Target, signal recognition particle 19 kDa protein from the TACK group: MPKARYLRRSDRVVIFPVYIDSSKTRGEGRKVSKTKGIQSPRLSELAGACSALGYDFLVEESASHPREPTESTGVVRVLKKGRKAEMLERIAAQIKRSRSEKTEKVKDK

Starting nanobody: QVQLVESGGGLVQPGRSLRLSCAASGYLLSVPSEAWYRQAPGKQRELVASINSQGSTDYADSVKGRFTISRDNGKNTVYLQMNSLKPEDTAVYYCNVPIGEYWGQGTQVTVSS

The site centres on a target strand carrying Phe57, Leu58, Val59 and Glu60. Arg12, Arg77, Val78 and Leu79 lie on other strands, and Leu7 and Asp56 in loops. The nanobody meets this surface mainly through CDR1 and CDR3.

Each round mutates the incumbent, the best binder so far. Numbering runs sequentially along each chain, without an antibody scheme. All structures and binding outcomes are computed, not measured, and may be mistaken.

## Round 1: Three polar substitutions

What do P32E, Y59D and G100S do together? Pro32 in CDR1 rests on the target's Leu58, while Tyr59 in CDR2 and Gly100 in CDR3 make no steady contact.

Result: The modelled interface deteriorates sharply, leaving no reliable pose. A charge beside hydrophobic Leu58 may be costly, but the three effects cannot be separated.

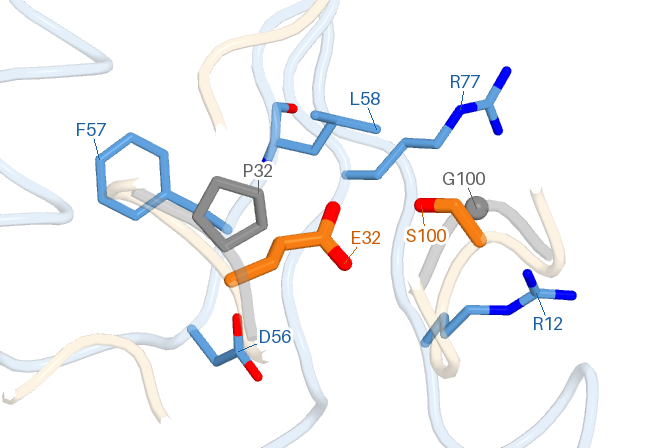
P32E and G100S overlaid on the earlier pose near target Arg12 and Leu58, with old side chains gray, new ones orange and target residues blue. Dashes in these pictures mark polar contacts in a single prediction; the text goes by what most predictions agree on, which may be fewer bonds.

## Round 2: A shorter acid

How does E101D fare? Glu101 in CDR3 lies against the target's Arg12 and forms a salt bridge with it.

Result: The modelled interface improves, and Asp101 joins the incumbent. It only grazes Arg12, so the contacts do not explain the gain.

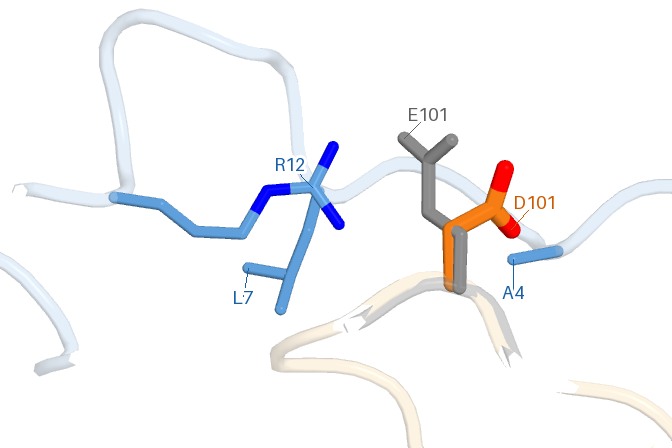
E101D with target Ala4, Leu7 and Arg12.

## Round 3: A ring at position 33

What follows from S33Y? Ser33 in CDR1 hydrogen-bonds to the target's Asp56 through both backbone and side chain.

Result: The modelled interface deteriorates badly, and the binder's placement becomes uncertain. Tyrosine keeps a hydroxyl but holds it much farther out, probably too far for serine's close pairing.

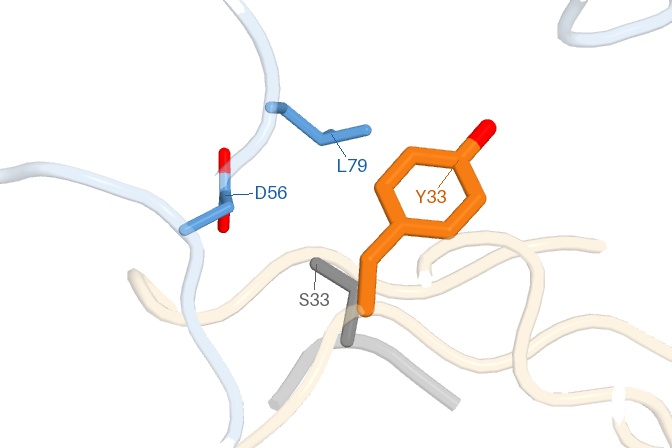
S33Y with target Asp56 and Leu79.

## Round 4: Branched side chains

Do L28T, P32L and I99V suit the site? In CDR1, Leu28 touches the target's Glu61 and shares a backbone hydrogen bond with its Val59, while Pro32 meets Leu58. Ile99 in CDR3 contacts target Arg12, Leu58, Arg77, Val78 and Leu79, with a backbone bond to Arg12.

Result: No dependable pose emerges, and the modelled interface deteriorates steeply. Valine may underfill the patch, though either CDR1 change could be responsible.

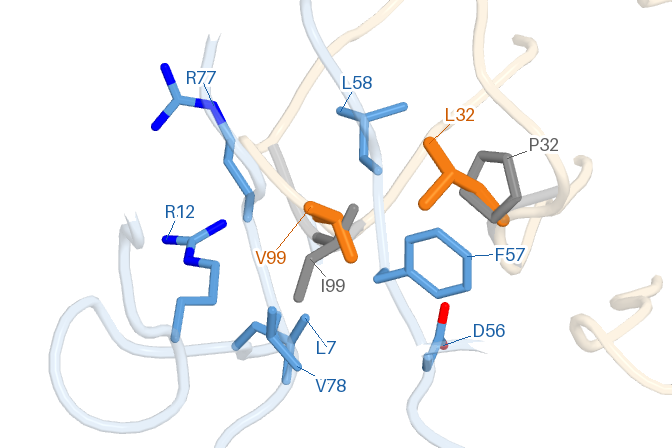
I99V and P32L overlaid on the earlier pose, near target Arg12, Leu58 and Val78.

## Round 5: Two rings and an acid

What about L28F, S33D and I99F? Leu28 pairs with the backbone of target Val59, Ser33 bonds to Asp56, and Ile99 covers the patch around Leu58.

Result: Deterioration of the modelled interface is severe, with no settled pose. Asp33 would face another acid in target Asp56, and the rings may crowd their neighbours, but no cause is isolated.

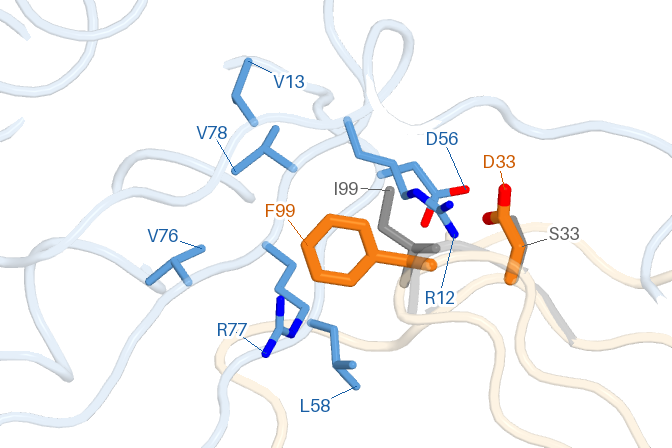
I99F and S33D overlaid on the earlier pose, near target Asp56, Leu58 and Val78.

## Round 6: Alanine in CDR1

What does P32A do alone? Pro32 leans on the target's Leu58.

Result: The modelled interface deteriorates greatly, and the pose becomes unreliable. Alanine offers less surface and frees the backbone, either of which could unsettle this arrangement of CDR1.

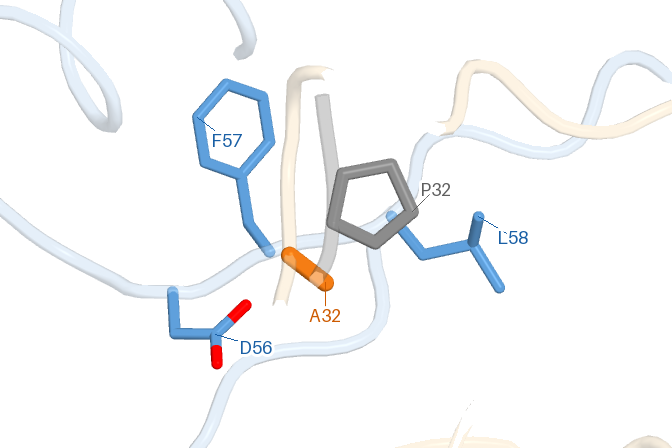
P32A overlaid on the earlier pose, beside target Asp56, Phe57 and Leu58.

## Round 7: Alanine in CDR3

How does P98A compare? Pro98 touches the target's Leu7, and its backbone hydrogen-bonds to Arg12.

Result: The modelled interface deteriorates by a wide margin, without a trustworthy pose. Proline's ring may hold CDR3 in the shape that makes both contacts.

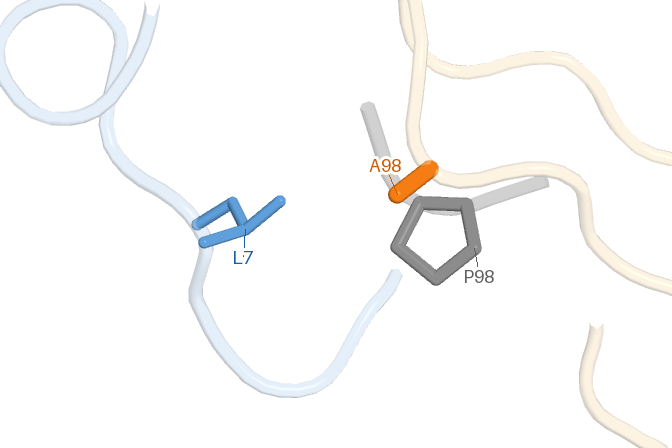
P98A overlaid on the earlier pose, beside target Leu7.

## Round 8: Longer side chains

What comes of S33Y, I99M and Y102R? Ser33 bonds to target Asp56, and Ile99 sits among Leu58, Val78 and Leu79. Tyr102 in CDR3 lies on target Leu58 and hydrogen-bonds to Glu60.

Result: The binder finds no clear placement as the modelled interface deteriorates heavily. S33Y does this alone, so little can be learned about its companions.

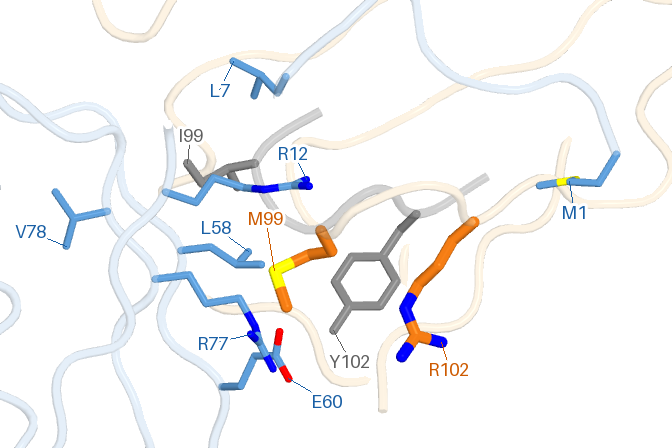
I99M and Y102R overlaid on the earlier pose, near target Arg12, Leu58 and Glu60.

## Round 9: Histidine for tyrosine

What changes with Y27H? Tyr27 in CDR1 sits against the target's Leu58.

Result: The modelled interface deteriorates. His27 touches target Glu61 instead. The binder's Ser30 gains a hydrogen bond to the backbone of target Phe57 but leaves Leu58, and its Val2 leaves Glu60. A smaller, more polar ring probably covers Leu58 less well.

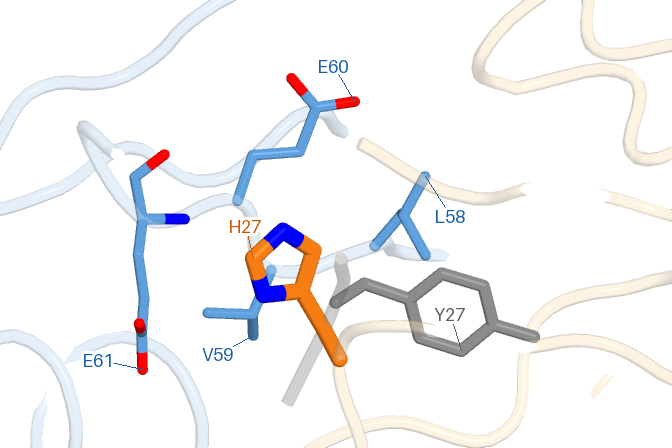
Y27H with target Leu58, Val59, Glu60 and Glu61.

## Round 10: Moving bulk along CDR1

How do Y27G, L28F and V31I combine? Tyr27 contacts target Leu58, Leu28 meets Val59 and Glu61, and Val31 just brushes Phe57.

Result: Here the modelled interface deteriorates, and the pose is uncertain. Losing Tyr27's cover of Leu58 would fit round 9, though the other mutations may contribute.

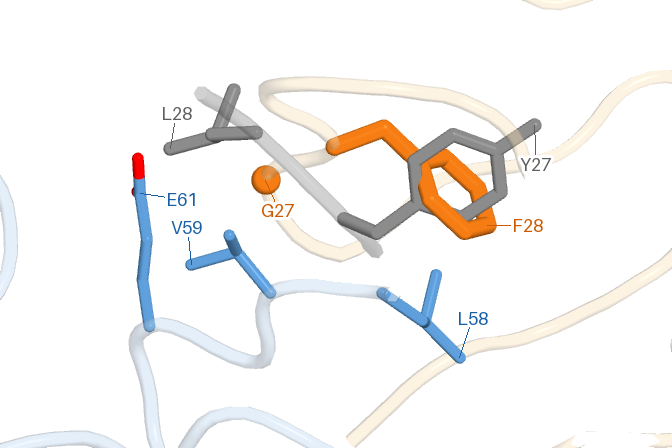
L28F and Y27G with target Leu58, Val59 and Glu61.

## Round 11: A larger residue at 98

What is the effect of P98I? Pro98 contacts target Leu7 and bonds to Arg12 through its backbone.

Result: A large deterioration of the modelled interface leaves no credible pose. Smaller and larger nonpolar replacements both fare poorly, suggesting that proline's geometry matters more than hydrophobicity.

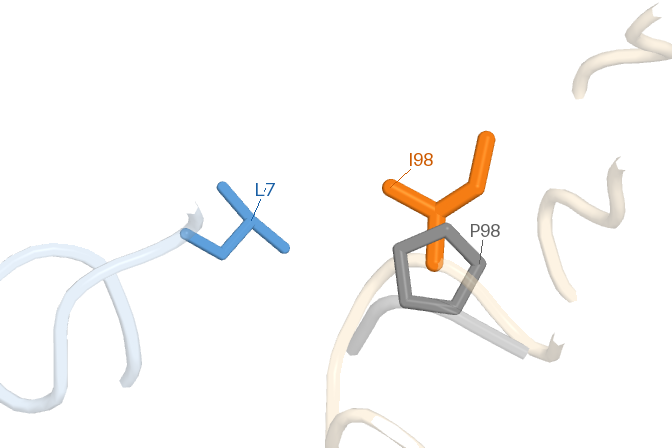
P98I overlaid on the earlier pose, beside target Leu7.

## Round 12: More hydrophobic loops

What do S30V, V31L and S53L bring? Ser30 touches target Phe57 and Leu58 and hydrogen-bonds to Val59's backbone. Val31 skims target Phe57, and Ser53 in CDR2 skims Tyr55 and Asp56.

Result: The modelled interface deteriorates drastically, with no firm pose. Valine lacks Ser30's bonding hydroxyl, one possible cause among three changes.

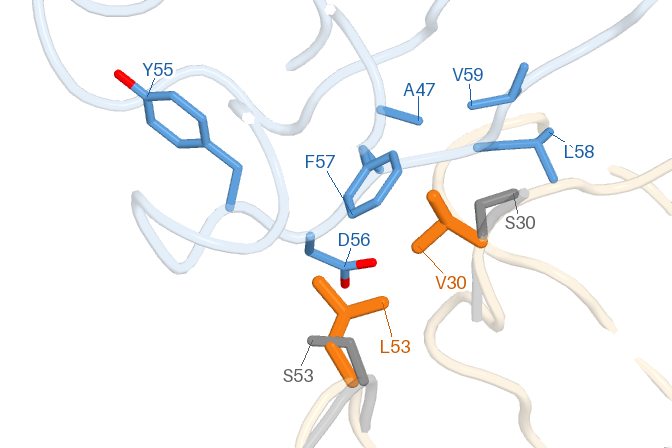
S30V and S53L overlaid on the earlier pose, near target Asp56, Phe57 and Val59.

## Round 13: An isomer at 99

Does I99L make a difference? Ile99 contacts target Arg12, Leu58, Arg77, Val78 and Leu79, and its backbone bonds to Arg12.

Result: With leucine, the modelled interface improves, giving a new incumbent. Leu99 gives up target Arg12, keeps the rest, and reaches Asp56 and Phe57. Branching farther from the backbone may fit this patch better at the same size.

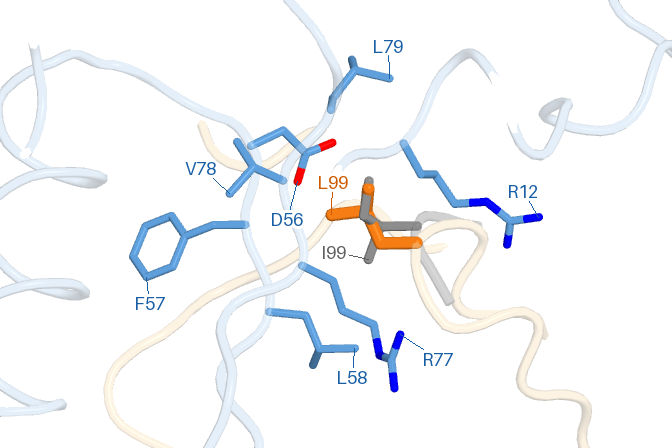
I99L with target Arg12, Asp56, Phe57, Leu58, Arg77, Val78 and Leu79.

## Round 14: An amide at 33

Where does S33N lead? Ser33 hydrogen-bonds to the target's Asp56 through backbone and hydroxyl.

Result: The modelled interface deteriorates strongly, and no convincing pose remains. Asparagine can donate hydrogen bonds, but this loop arrangement may lack room for anything longer than serine.

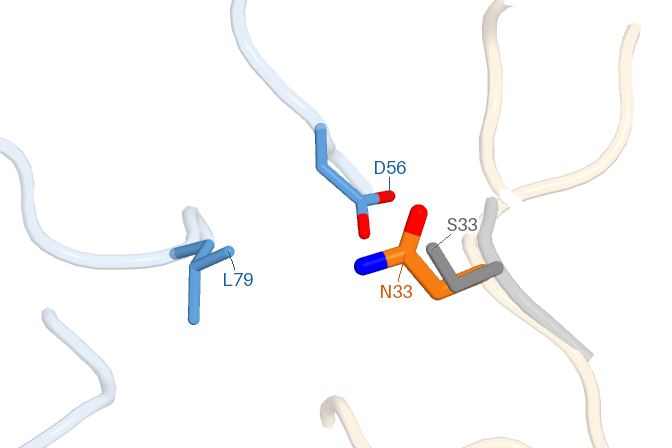
S33N overlaid on the earlier pose, beside target Asp56 and Leu79.

## Round 15: Three changes in CDR1

What happens when L29F, P32A and S33N come together? Leu29 touches target Ser44 and Ala47, Pro32 rests on Leu58, and Ser33 bonds to Asp56.

Result: The modelled interface improves, and all three enter the incumbent. The pose shifts: Phe29 has no steady contact, Ala32 grazes target Phe57 and Leu58, and Asn33 hydrogen-bonds to Asp56.

The binder's Val31 now lies on target Phe57, its framework Tyr37 bonds to Arg5's backbone, and Leu99's backbone bonds to Arg12. Binder Leu28 leaves Glu61, and Ser30 leaves Phe57 and Leu58. P32A and S33N each do badly alone, so the combination probably permits a different fit. No single mutation can be credited.

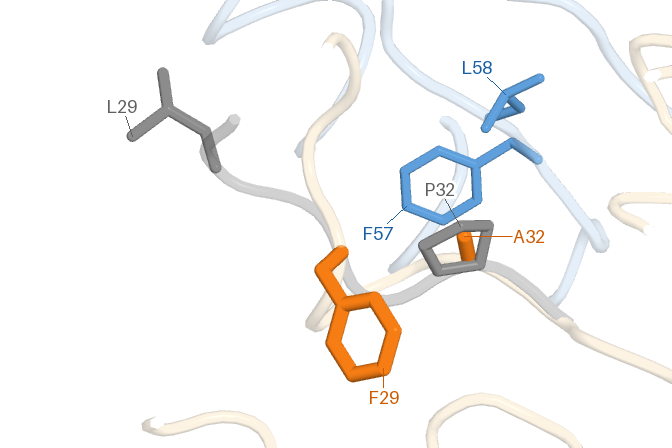
L29F and P32A near target Phe57 and Leu58, with the old binder overlaid on the new pose.

## Round 16: Serine for glycine

How does G100S fare alone? Gly100 in CDR3 lightly touches target Arg12, Leu58 and Arg77.

Result: The modelled interface deteriorates substantially. Ser100 makes a backbone hydrogen bond to target Arg12, but the binder's Tyr102 loses both Leu58 and Glu60. Glycine may allow a turn that positions Tyr102.

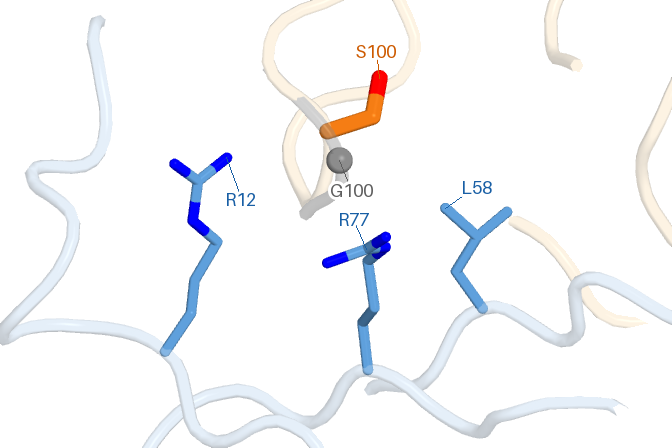
G100S with target Arg12, Leu58 and Arg77.

## What the target wants

The best design comes from round 15 and carries L29F, P32A, S33N, I99L and E101D. Its modelled interface is confidently placed and greatly improved over the start.

Final nanobody: QVQLVESGGGLVQPGRSLRLSCAASGYLFSVANEAWYRQAPGKQRELVASINSQGSTDYADSVKGRFTISRDNGKNTVYLQMNSLKPEDTAVYYCNVPLGDYWGQGTQVTVSS

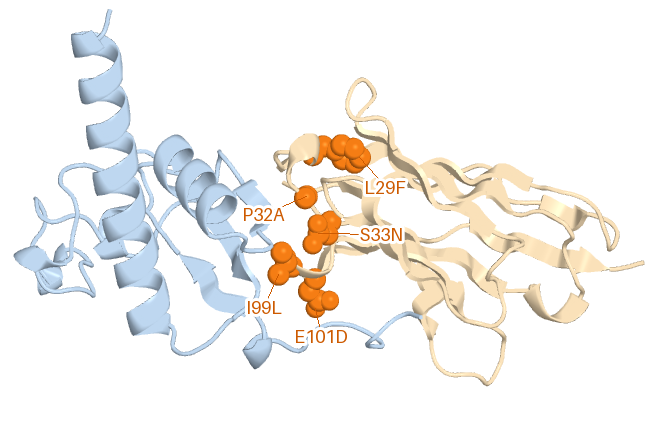
The final complex, target pale blue and binder pale orange, with side chains that differ from the start as orange spheres.

The predictions favor nonpolar cover for the target's Leu58, supplied by binder Tyr27, Val97, Leu99 and Tyr102. In CDR3 they favor proline at 98, leucine at 99 and glycine at 100. Pro98 and Leu99 touch target Leu7 and bond to Arg12 through their backbones. The short acid Asp101 forms a salt bridge with Arg12 in the final pose, while Tyr102 bonds to Glu60.

In CDR1, the predictions favor Leu28's backbone pairing with target Val59, Val31 against Phe57, and a compact hydrogen-bond donor at 33 facing Asp56. Framework Tyr37 and Trp103 add packing on target Tyr6.

They argue against replacing Pro98 or Gly100, shrinking Tyr27, or putting a bulky ring at 33. Ala32 and Asn33 are favored only as a set with Phe29, and are best not transferred singly.